Client: The target is an HxlR family transcriptional regulator from Actinomycetes.

Target sequence: MTSHATGTRPLPPILNEEECRGFQSAIELVGRRWTGAILLSITRGARRFSEIIRAVDGLSDRLLSQRLKELEAQGLVERTIVPTTPAYSRYTLTTRGIRLMAALHPLAQWGVADNSADT

Starting minibinder: SKKELLERLEKKIDEKHAEMKRRIKEAAAASPKPEAAQLKNIVLVEIKFMRDIGKEMVANAIQHGKDAEKVLEGILAEMNEMLRKYLALFQ

A model of the two together, with the target as the first chain:
């Protein structure tokens, strides 16, 4: 059965309760299908709906629209109107979104290392 | 002429962008944050895009007979606000 119950000292918690809640919230947010790919496309310079949809294989227009609204509501992305003729929407990272994507960079590097033929 | 006006207004946008780029790079180099390099790279993309949008808006205003200098004034104000918010990321 779980051998963790016998003869071992409990490890100190790596995260306090507030940090655990924050971790879970962050993971649930970025772990939803397409969310990471959408944020990454914007991080790399996609700004218009058409640019984002083209950067993320298999993403439907309806799902992208829904995810962008959710990302706006979470304060990670903002939508502004560029008042040209014709006008258009652009999507950019908020400062909270910029901090999130910077915090995710080591995870991306971890993923690249797993795909390396050198290991 | 419209061409001369456009070149003058684009130069002001380019000068603001160059200032922002320099100050962001300086702030990142001085930052104690381990993620400063990643923050810098992301922010530099954002300000480059704002430069390009600003030039588009000015050109559009000139083409359509709108007050392009007023448009530029708004663009520079937005770039200043972006700079303030982005510099704070490195503190």
């Amino acid at each position: 059965m779980t051998s963790h119950a016998t003869g071992t000292r409990p490890l100190p918690p790596i995260l306090n309760e507030e940090e655990c809640r924050g971790f879970q919230s962050a993971i649930e947010l970025v772990g939803r299908r397409w969310t990471g790919a959408i944020l990454l496309s914007i991080t790399r310079g996609a700004r218009r709906f058409s640019e984002i949809i083209r950067a993320v294989d298999g993403l439907s227009d309806r799902l992208l629209s829904q995810r962008l609204k959710e990302l706006e509501a979470q304060g990670l992305v903002e939508r502004t109107i560029v008042p040209t003729t014709p006008a258009y929407s652009r999507y950019t990272l908020t400062t909270r979104g910029i901090r999130l994507m910077a915090a995710l960079h080591p995870l991306a590097q971890w993923g690249v290392a797993d795909n390396s033929a050198d290991t | 002429s419209k061409k001369e006006l456009l070149e003058r207004l684009e130069k002001k946008i380019d000068e603001k962008h160059a200032e922002m780029k320099r100050r962001i790079k300086e702030a990142a180099a001085a930052s104690p944050k381990p993620e400063a390099a990643q923050l810098k790279n992301i922010v530099l993309v954002e300000i480059k895009f704002m430069r390009d949008i600003g030039k588009e808006m000015v050109a559009n205003a000139i083409q359509h007979g709108k007050d392009a200098e007023k448009v530029l004034e708004g663009i520079l104000a937005e770039m200043n606000e972006m700079l303030r918010k982005y510099l704070a990321l490195f503190q």

Consultant: The structures and binding outcomes here are all predictions, with no experimental measurements behind them.

Client: The first trial makes two edits in the binder's second helix, Q38W and E46Q. Q38 lies against target A102 and H105 and hydrogen-bonds to the histidine, while E46 forms a salt bridge with target R47. What happens?

Consultant: The pair is predicted to improve binding and becomes the best design so far. W38 covers the same residues without the hydrogen bond, and Q46 gives up the salt bridge, only brushing target I42, T43, L93 and I98. These contacts don't explain the gain, and this trial cannot separate the two edits.

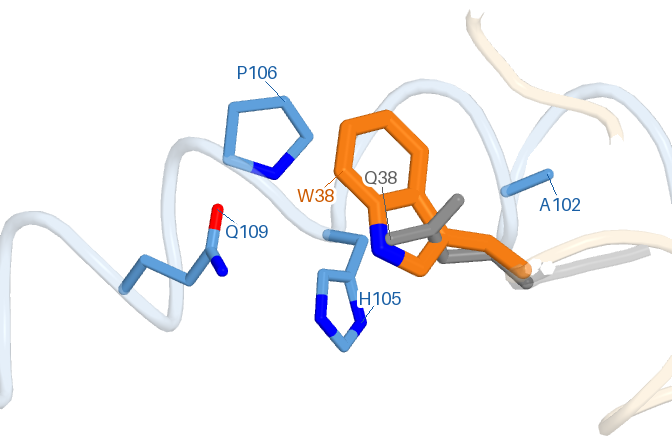
Q38W beside target A102 and H105, with the old side chain gray, the new one orange and target residues blue. These views use one predicted model apiece and draw its polar contacts as dashes; the description keeps to bonds found in a majority of the models.

Client: Binder H64, also in the second helix, rests on T85 in a target loop. What does H64Q do?

Consultant: It is expected to hurt, so H64 stays. Glutamine hardly reaches T85, which suggests that the flat ring offers the threonine a better surface than a flexible amide does.

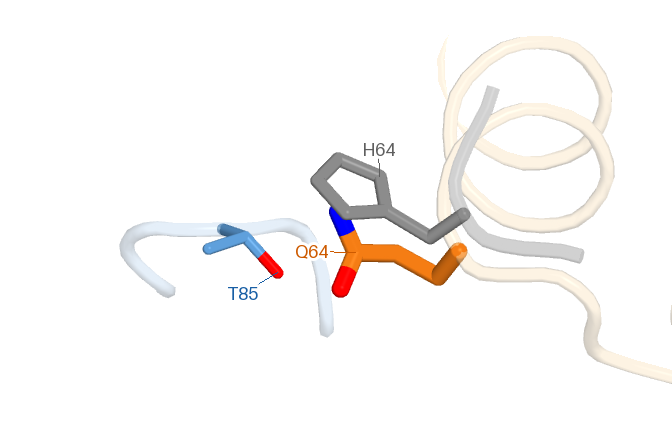
H64Q beside target T85.

Client: In the binder's third helix, L89 sits against target I98 and R99. How does L89K fare?

Consultant: It is far inferior by the score and is dropped. The variant has no reliable placement on the target, so its contacts are unknown. Probably a charged amine is poorly tolerated between nonpolar I98 and positive R99.

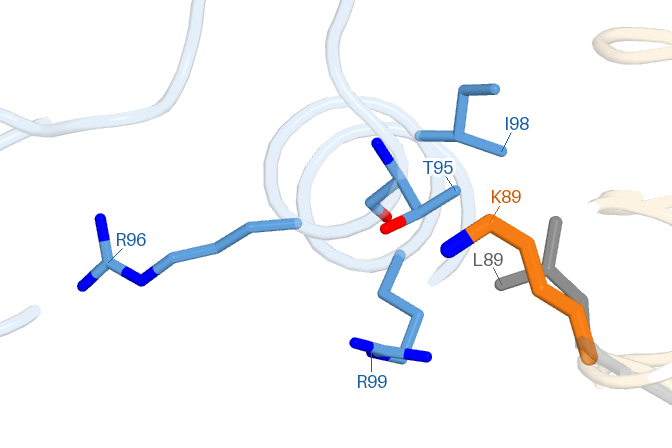
L89K laid onto the earlier design's pose, near target T95, R96, I98 and R99.

Client: What about V43L with E56D? Binder V43 touches target I98, and E56 lies along target T84 and Y88, hydrogen-bonding to the tyrosine.

Consultant: Together they are predicted to impair binding, and neither is kept. L43 still meets I98, but D56 only grazes T84 and Y88 and loses the hydrogen bond. Aspartate, one carbon shorter, may lack the reach, though the bulkier leucine could share the blame.

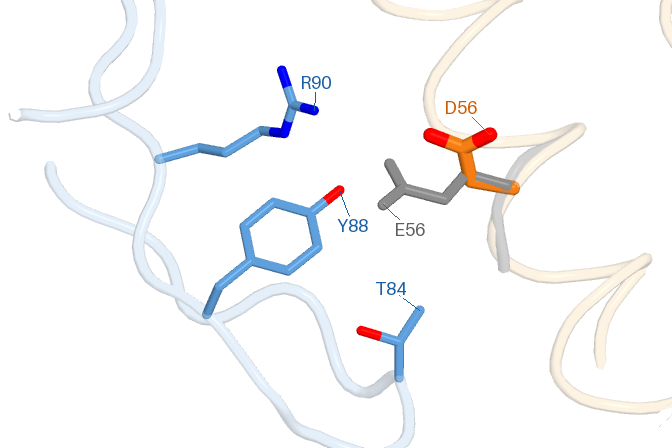
E56D near target T84, Y88 and R90.

Client: Binder M50, midway along the second helix, makes only faint contact with target R90. Does M50A matter?

Consultant: The score is essentially unchanged, and the best design so far keeps M50. Alanine has no consistent target contact, so the methionine's light touch seems to contribute little.

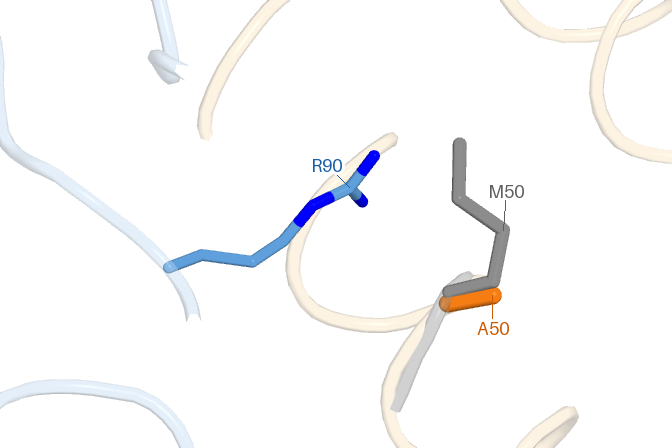
M50A near target R90.

Client: And L39H, where the binder's leucine leans on A102 in a target helix?

Consultant: That edit is expected to hurt and is set aside. Histidine touches target I98 and R99 as well as A102, but wider contact need not be better contact. A polar ring likely suits this largely nonpolar patch less well than leucine.

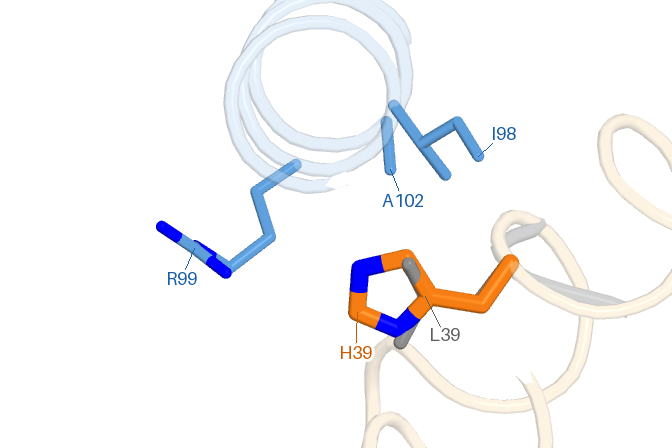
L39H among target I98, R99 and A102.

Client: Binder F49 lies over the target loop at G45 and R47. What comes of F49A?

Consultant: It is superior by the score, and joins Q38W and E46Q in the best design so far. Alanine keeps the R47 contact and lets go of G45. The phenyl ring may crowd this loop, leaving a small residue the easier fit.

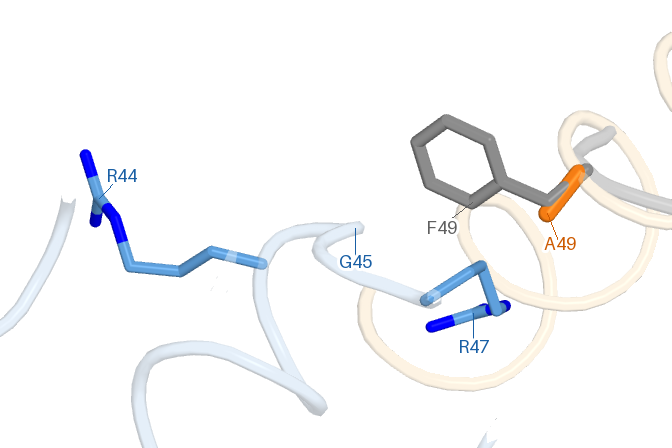
F49A beside target R44, G45 and R47.

Client: Binder L89 now contacts target T95, I98 and R99. How does L89Q compare?

Consultant: It is predicted to impair binding severely, so leucine remains. No dependable bound arrangement emerges. Since glutamine is neutral, charge alone cannot account for both this and the lysine result; the likelier common cause is the loss of nonpolar packing against the target helix.

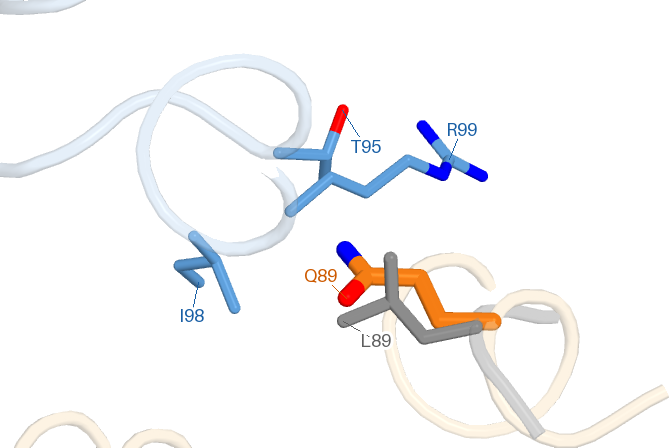
L89Q laid onto the earlier design's pose, near target T95, I98 and R99.

Client: In the best design so far, E56 forms a salt bridge with target R48, touches T84 and Y88, and hydrogen-bonds to Y88. What about E56M?

Consultant: It is expected to hurt badly and is not kept. Methionine retains only the packing against Y88, and binder Q46 loses a hydrogen bond to the backbone of target T43. The carboxylate appears important in this design, since methionine can replace neither of its polar interactions.

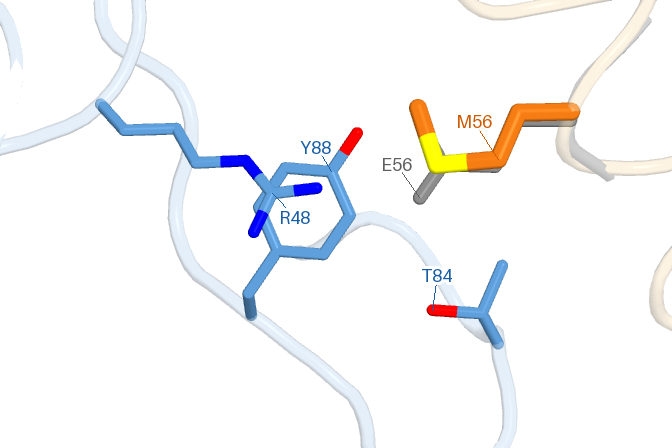
E56M near target R48, T84 and Y88.

Client: The next trial combines M57H and H64S. Binder M57 rests against target V82 and P83, and H64 against T85. What is the outcome?

Consultant: By the score it is far inferior, and both edits are discarded. H57 merely skims target T80 through P83, and S64 has no lasting contact. Elsewhere, binder Q46 loses its hydrogen bonds, binder I53 leaves target V82, and binder E78 nears the target's own E78, a like charge. New contacts, including a salt bridge from binder E56 to target R90, don't compensate. Looser packing along this strand and loop is a plausible cause, with either edit possibly responsible.

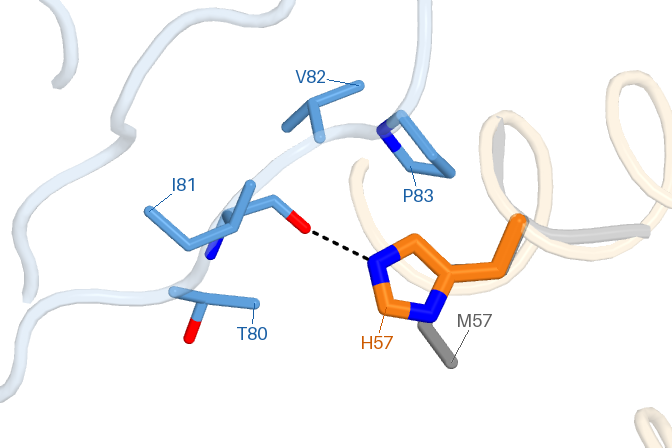
M57H near target T80, I81, V82 and P83, with the old binder laid onto the new pose.

Client: What of Q46H with E56Y? Binder Q46 hydrogen-bonds to target R47 and the T43 backbone, while E56 engages target R48, T84 and Y88.

Consultant: The combination is predicted to impair binding greatly, so Q46 and E56 stay. The binder cannot be positioned with confidence. Rigid rings may be unable to reproduce the polar links of two flexible side chains, but their separate effects are unknown.

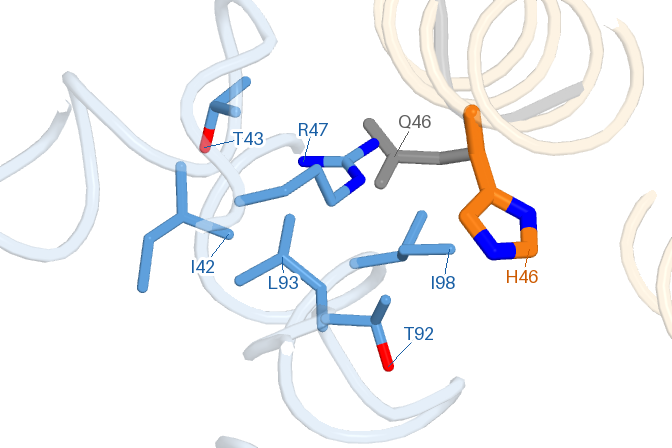
Q46H laid onto the earlier design's pose, near target I42, T43, R47 and L93.

Client: How does L89Y do, in place of the leucine that meets target T95, I98 and R99?

Consultant: It is inferior by the score and is left out. Tyrosine packs against T95 and I98 and hydrogen-bonds to T95, but binder L39, V43 and E56 lose contact with target A102, I98 and T84, respectively. The ring probably preserves some of the packing that lysine and glutamine lack, while its bulk disturbs the wider fit.

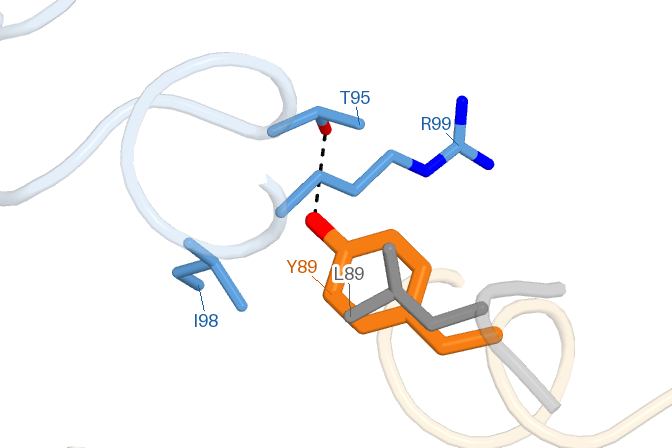
L89Y beside target T95, I98 and R99.

Client: W38Q restores the starting residue where the binder's tryptophan covers target A102 and H105. What follows?

Consultant: The reversal is expected to help, so the best design so far now carries just E46Q and F49A. Glutamine touches the same two residues. Binder N60 and K66 gain hydrogen bonds to target T85, and binder Y86 meets target T95, although E56 slips off target T84. Tryptophan's bulk seems unnecessary, which hints that E46Q drives the gain in the first trial.

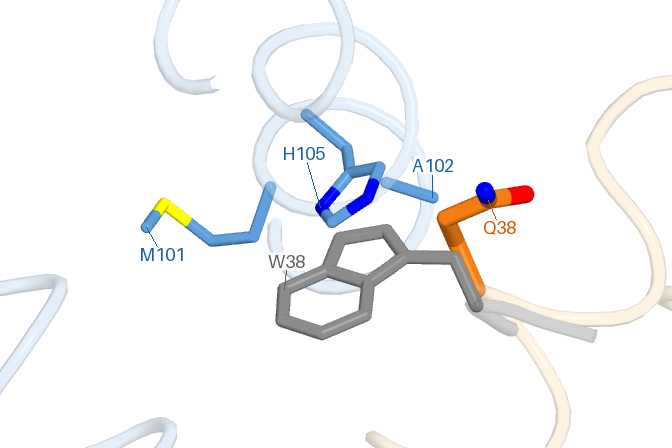
W38Q beside target M101, A102 and H105.

Client: Next come L39K and E78N. Binder L39 touches target A102, and E78, in the binder's third helix, forms a salt bridge with target R90. How do they fare?

Consultant: They are expected to hurt a great deal, and neither is carried forward. The binder shifts, putting K39 against target I14 and N78 against target R99, and Q46 loses its hydrogen bonds. A charge on the nonpolar patch, the missing salt bridge, or both could be dislodging it.

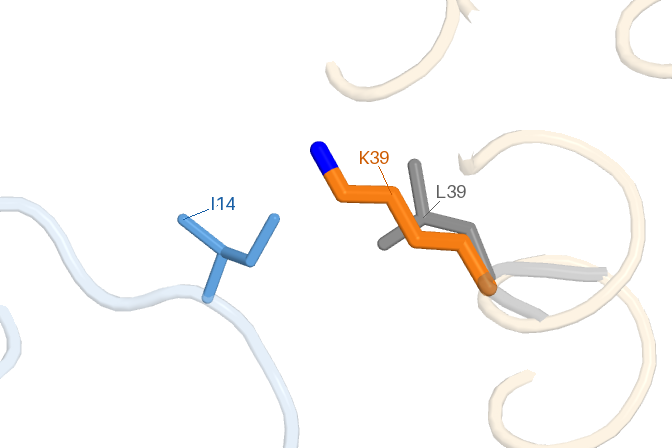
L39K near target I14, with the old binder laid onto the new pose.

Client: Binder M50 still only brushes target R90. What does M50A do in this background?

Consultant: Again it scores about level, and M50 is retained. Alanine makes no stable contact, while binder I53 picks up one with R90. Position 50 looks peripheral to the interface.

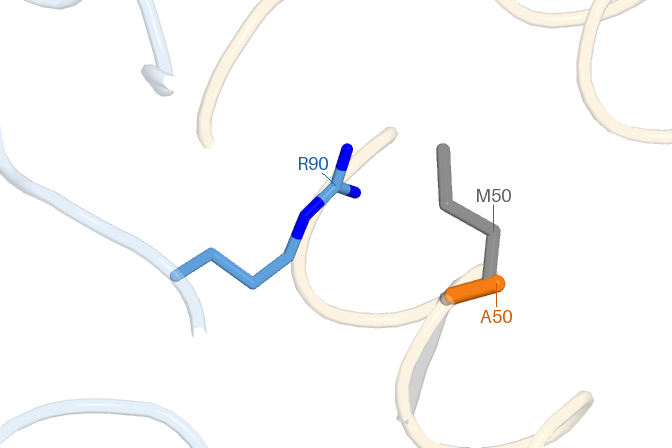
M50A beside target R90.

Client: What about A49G with I53E? Both binder residues touch target R47, and I53 also meets target V82.

Consultant: This pair is predicted to improve binding, and both edits enter the best design so far. G49 scarcely reaches R47, whereas E53 forms salt bridges with target R47 and R90 and a hydrogen bond to Y88. Binder M57 gains contact with target T84, while E56 releases Y88 and Q46 loses its bond to R47. A carboxylate between two arginines is an appealing explanation, but glycine's share cannot be separated out.

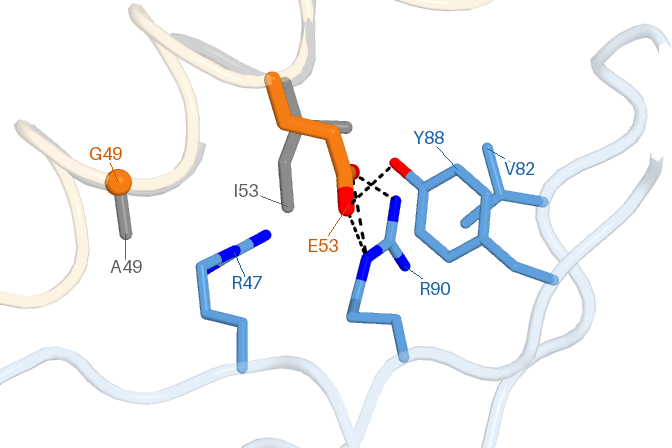
I53E and A49G near target R47, V82, Y88 and R90.

Client: Binder Q38 lies against target A102 and H105. Does Q38F change anything?

Consultant: It makes no appreciable difference to the score, so Q38 stays. Phenylalanine covers the same pair, while binder I42 loses target A102 and binder V43 loses target I98. As with tryptophan, an aromatic ring seems to offer no net advantage here.

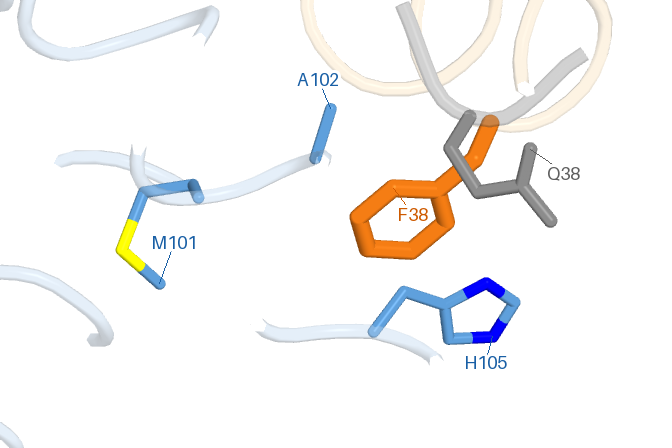
Q38F beside target M101, A102 and H105.

Client: And I42E with E53D? Binder I42 nestles among target T43, I98, M101 and A102, while E53 links target R47, R90 and Y88.

Consultant: The variant is inferior by the score and is not adopted. E42 keeps only T43, and D53 holds both salt bridges but loses the hydrogen bond to Y88. Binder Q46 moves its hydrogen bond to the backbone of target I42, and Q38 gains one to target H105. Placing a charge in a nonpolar cluster is likely costly, and the shorter acid may add to that.

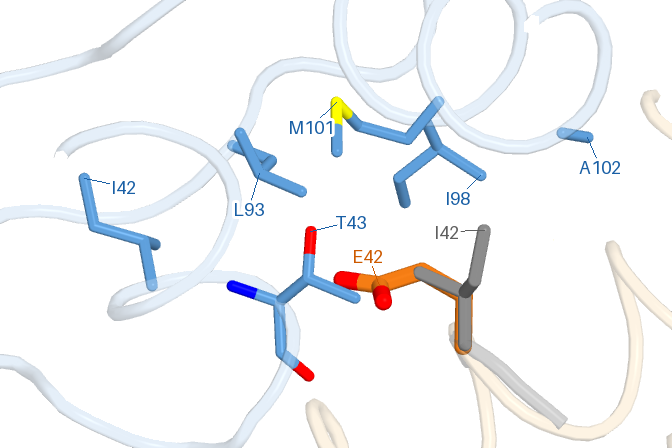
Binder I42E near target T43, I98, M101 and A102.

Client: Which design is best overall?

Consultant: The one carrying E46Q, F49G and I53E. It is far superior to the start by the score, and its interface is predicted with confidence.

Final sequence: SKKELLERLEKKIDEKHAEMKRRIKEAAAASPKPEAAQLKNIVLVQIKGMRDEGKEMVANAIQHGKDAEKVLEGILAEMNEMLRKYLALFQ

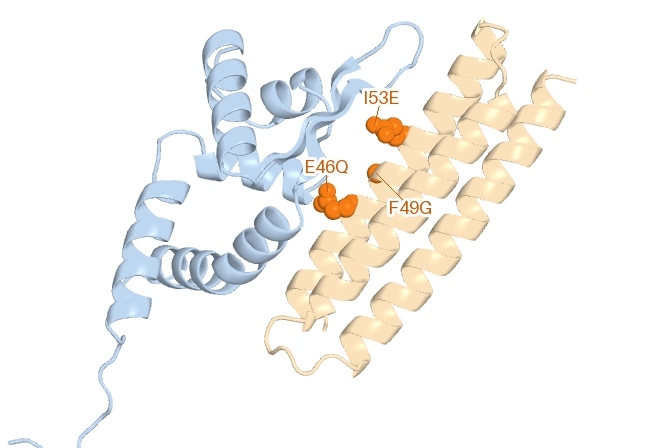
The whole final complex, with the target pale blue, the binder pale orange and the side chains that differ from the start as orange spheres.

Client: What does this target want from a binder?

Consultant: The predictions favor aliphatic side chains against the target helix bearing I98 and A102, supplied by binder L39, I42, V43 and L89. The evidence is clearest at 89, where lysine and glutamine are expected to hurt greatly and tyrosine less so. At 38, glutamine suffices and aromatic bulk brings no evident benefit.

Around target R47, Y88 and R90, they favor acids with enough reach: glutamate at binder 53, accompanied by a small residue at 49 and by E78, with Q46 bonding to the target's T43 backbone. Much of this rests on paired edits. Binder E56 appears important while 53 is isoleucine, though it is not among the final design's main contacts. Along target V82 to T85, binder M57 and H64 provide packing, and N60 and K66 add hydrogen bonds.

The predictions argue against polar or charged residues on the nonpolar patch, a bulky ring at 49, and edits that loosen the packing at 57 and 64.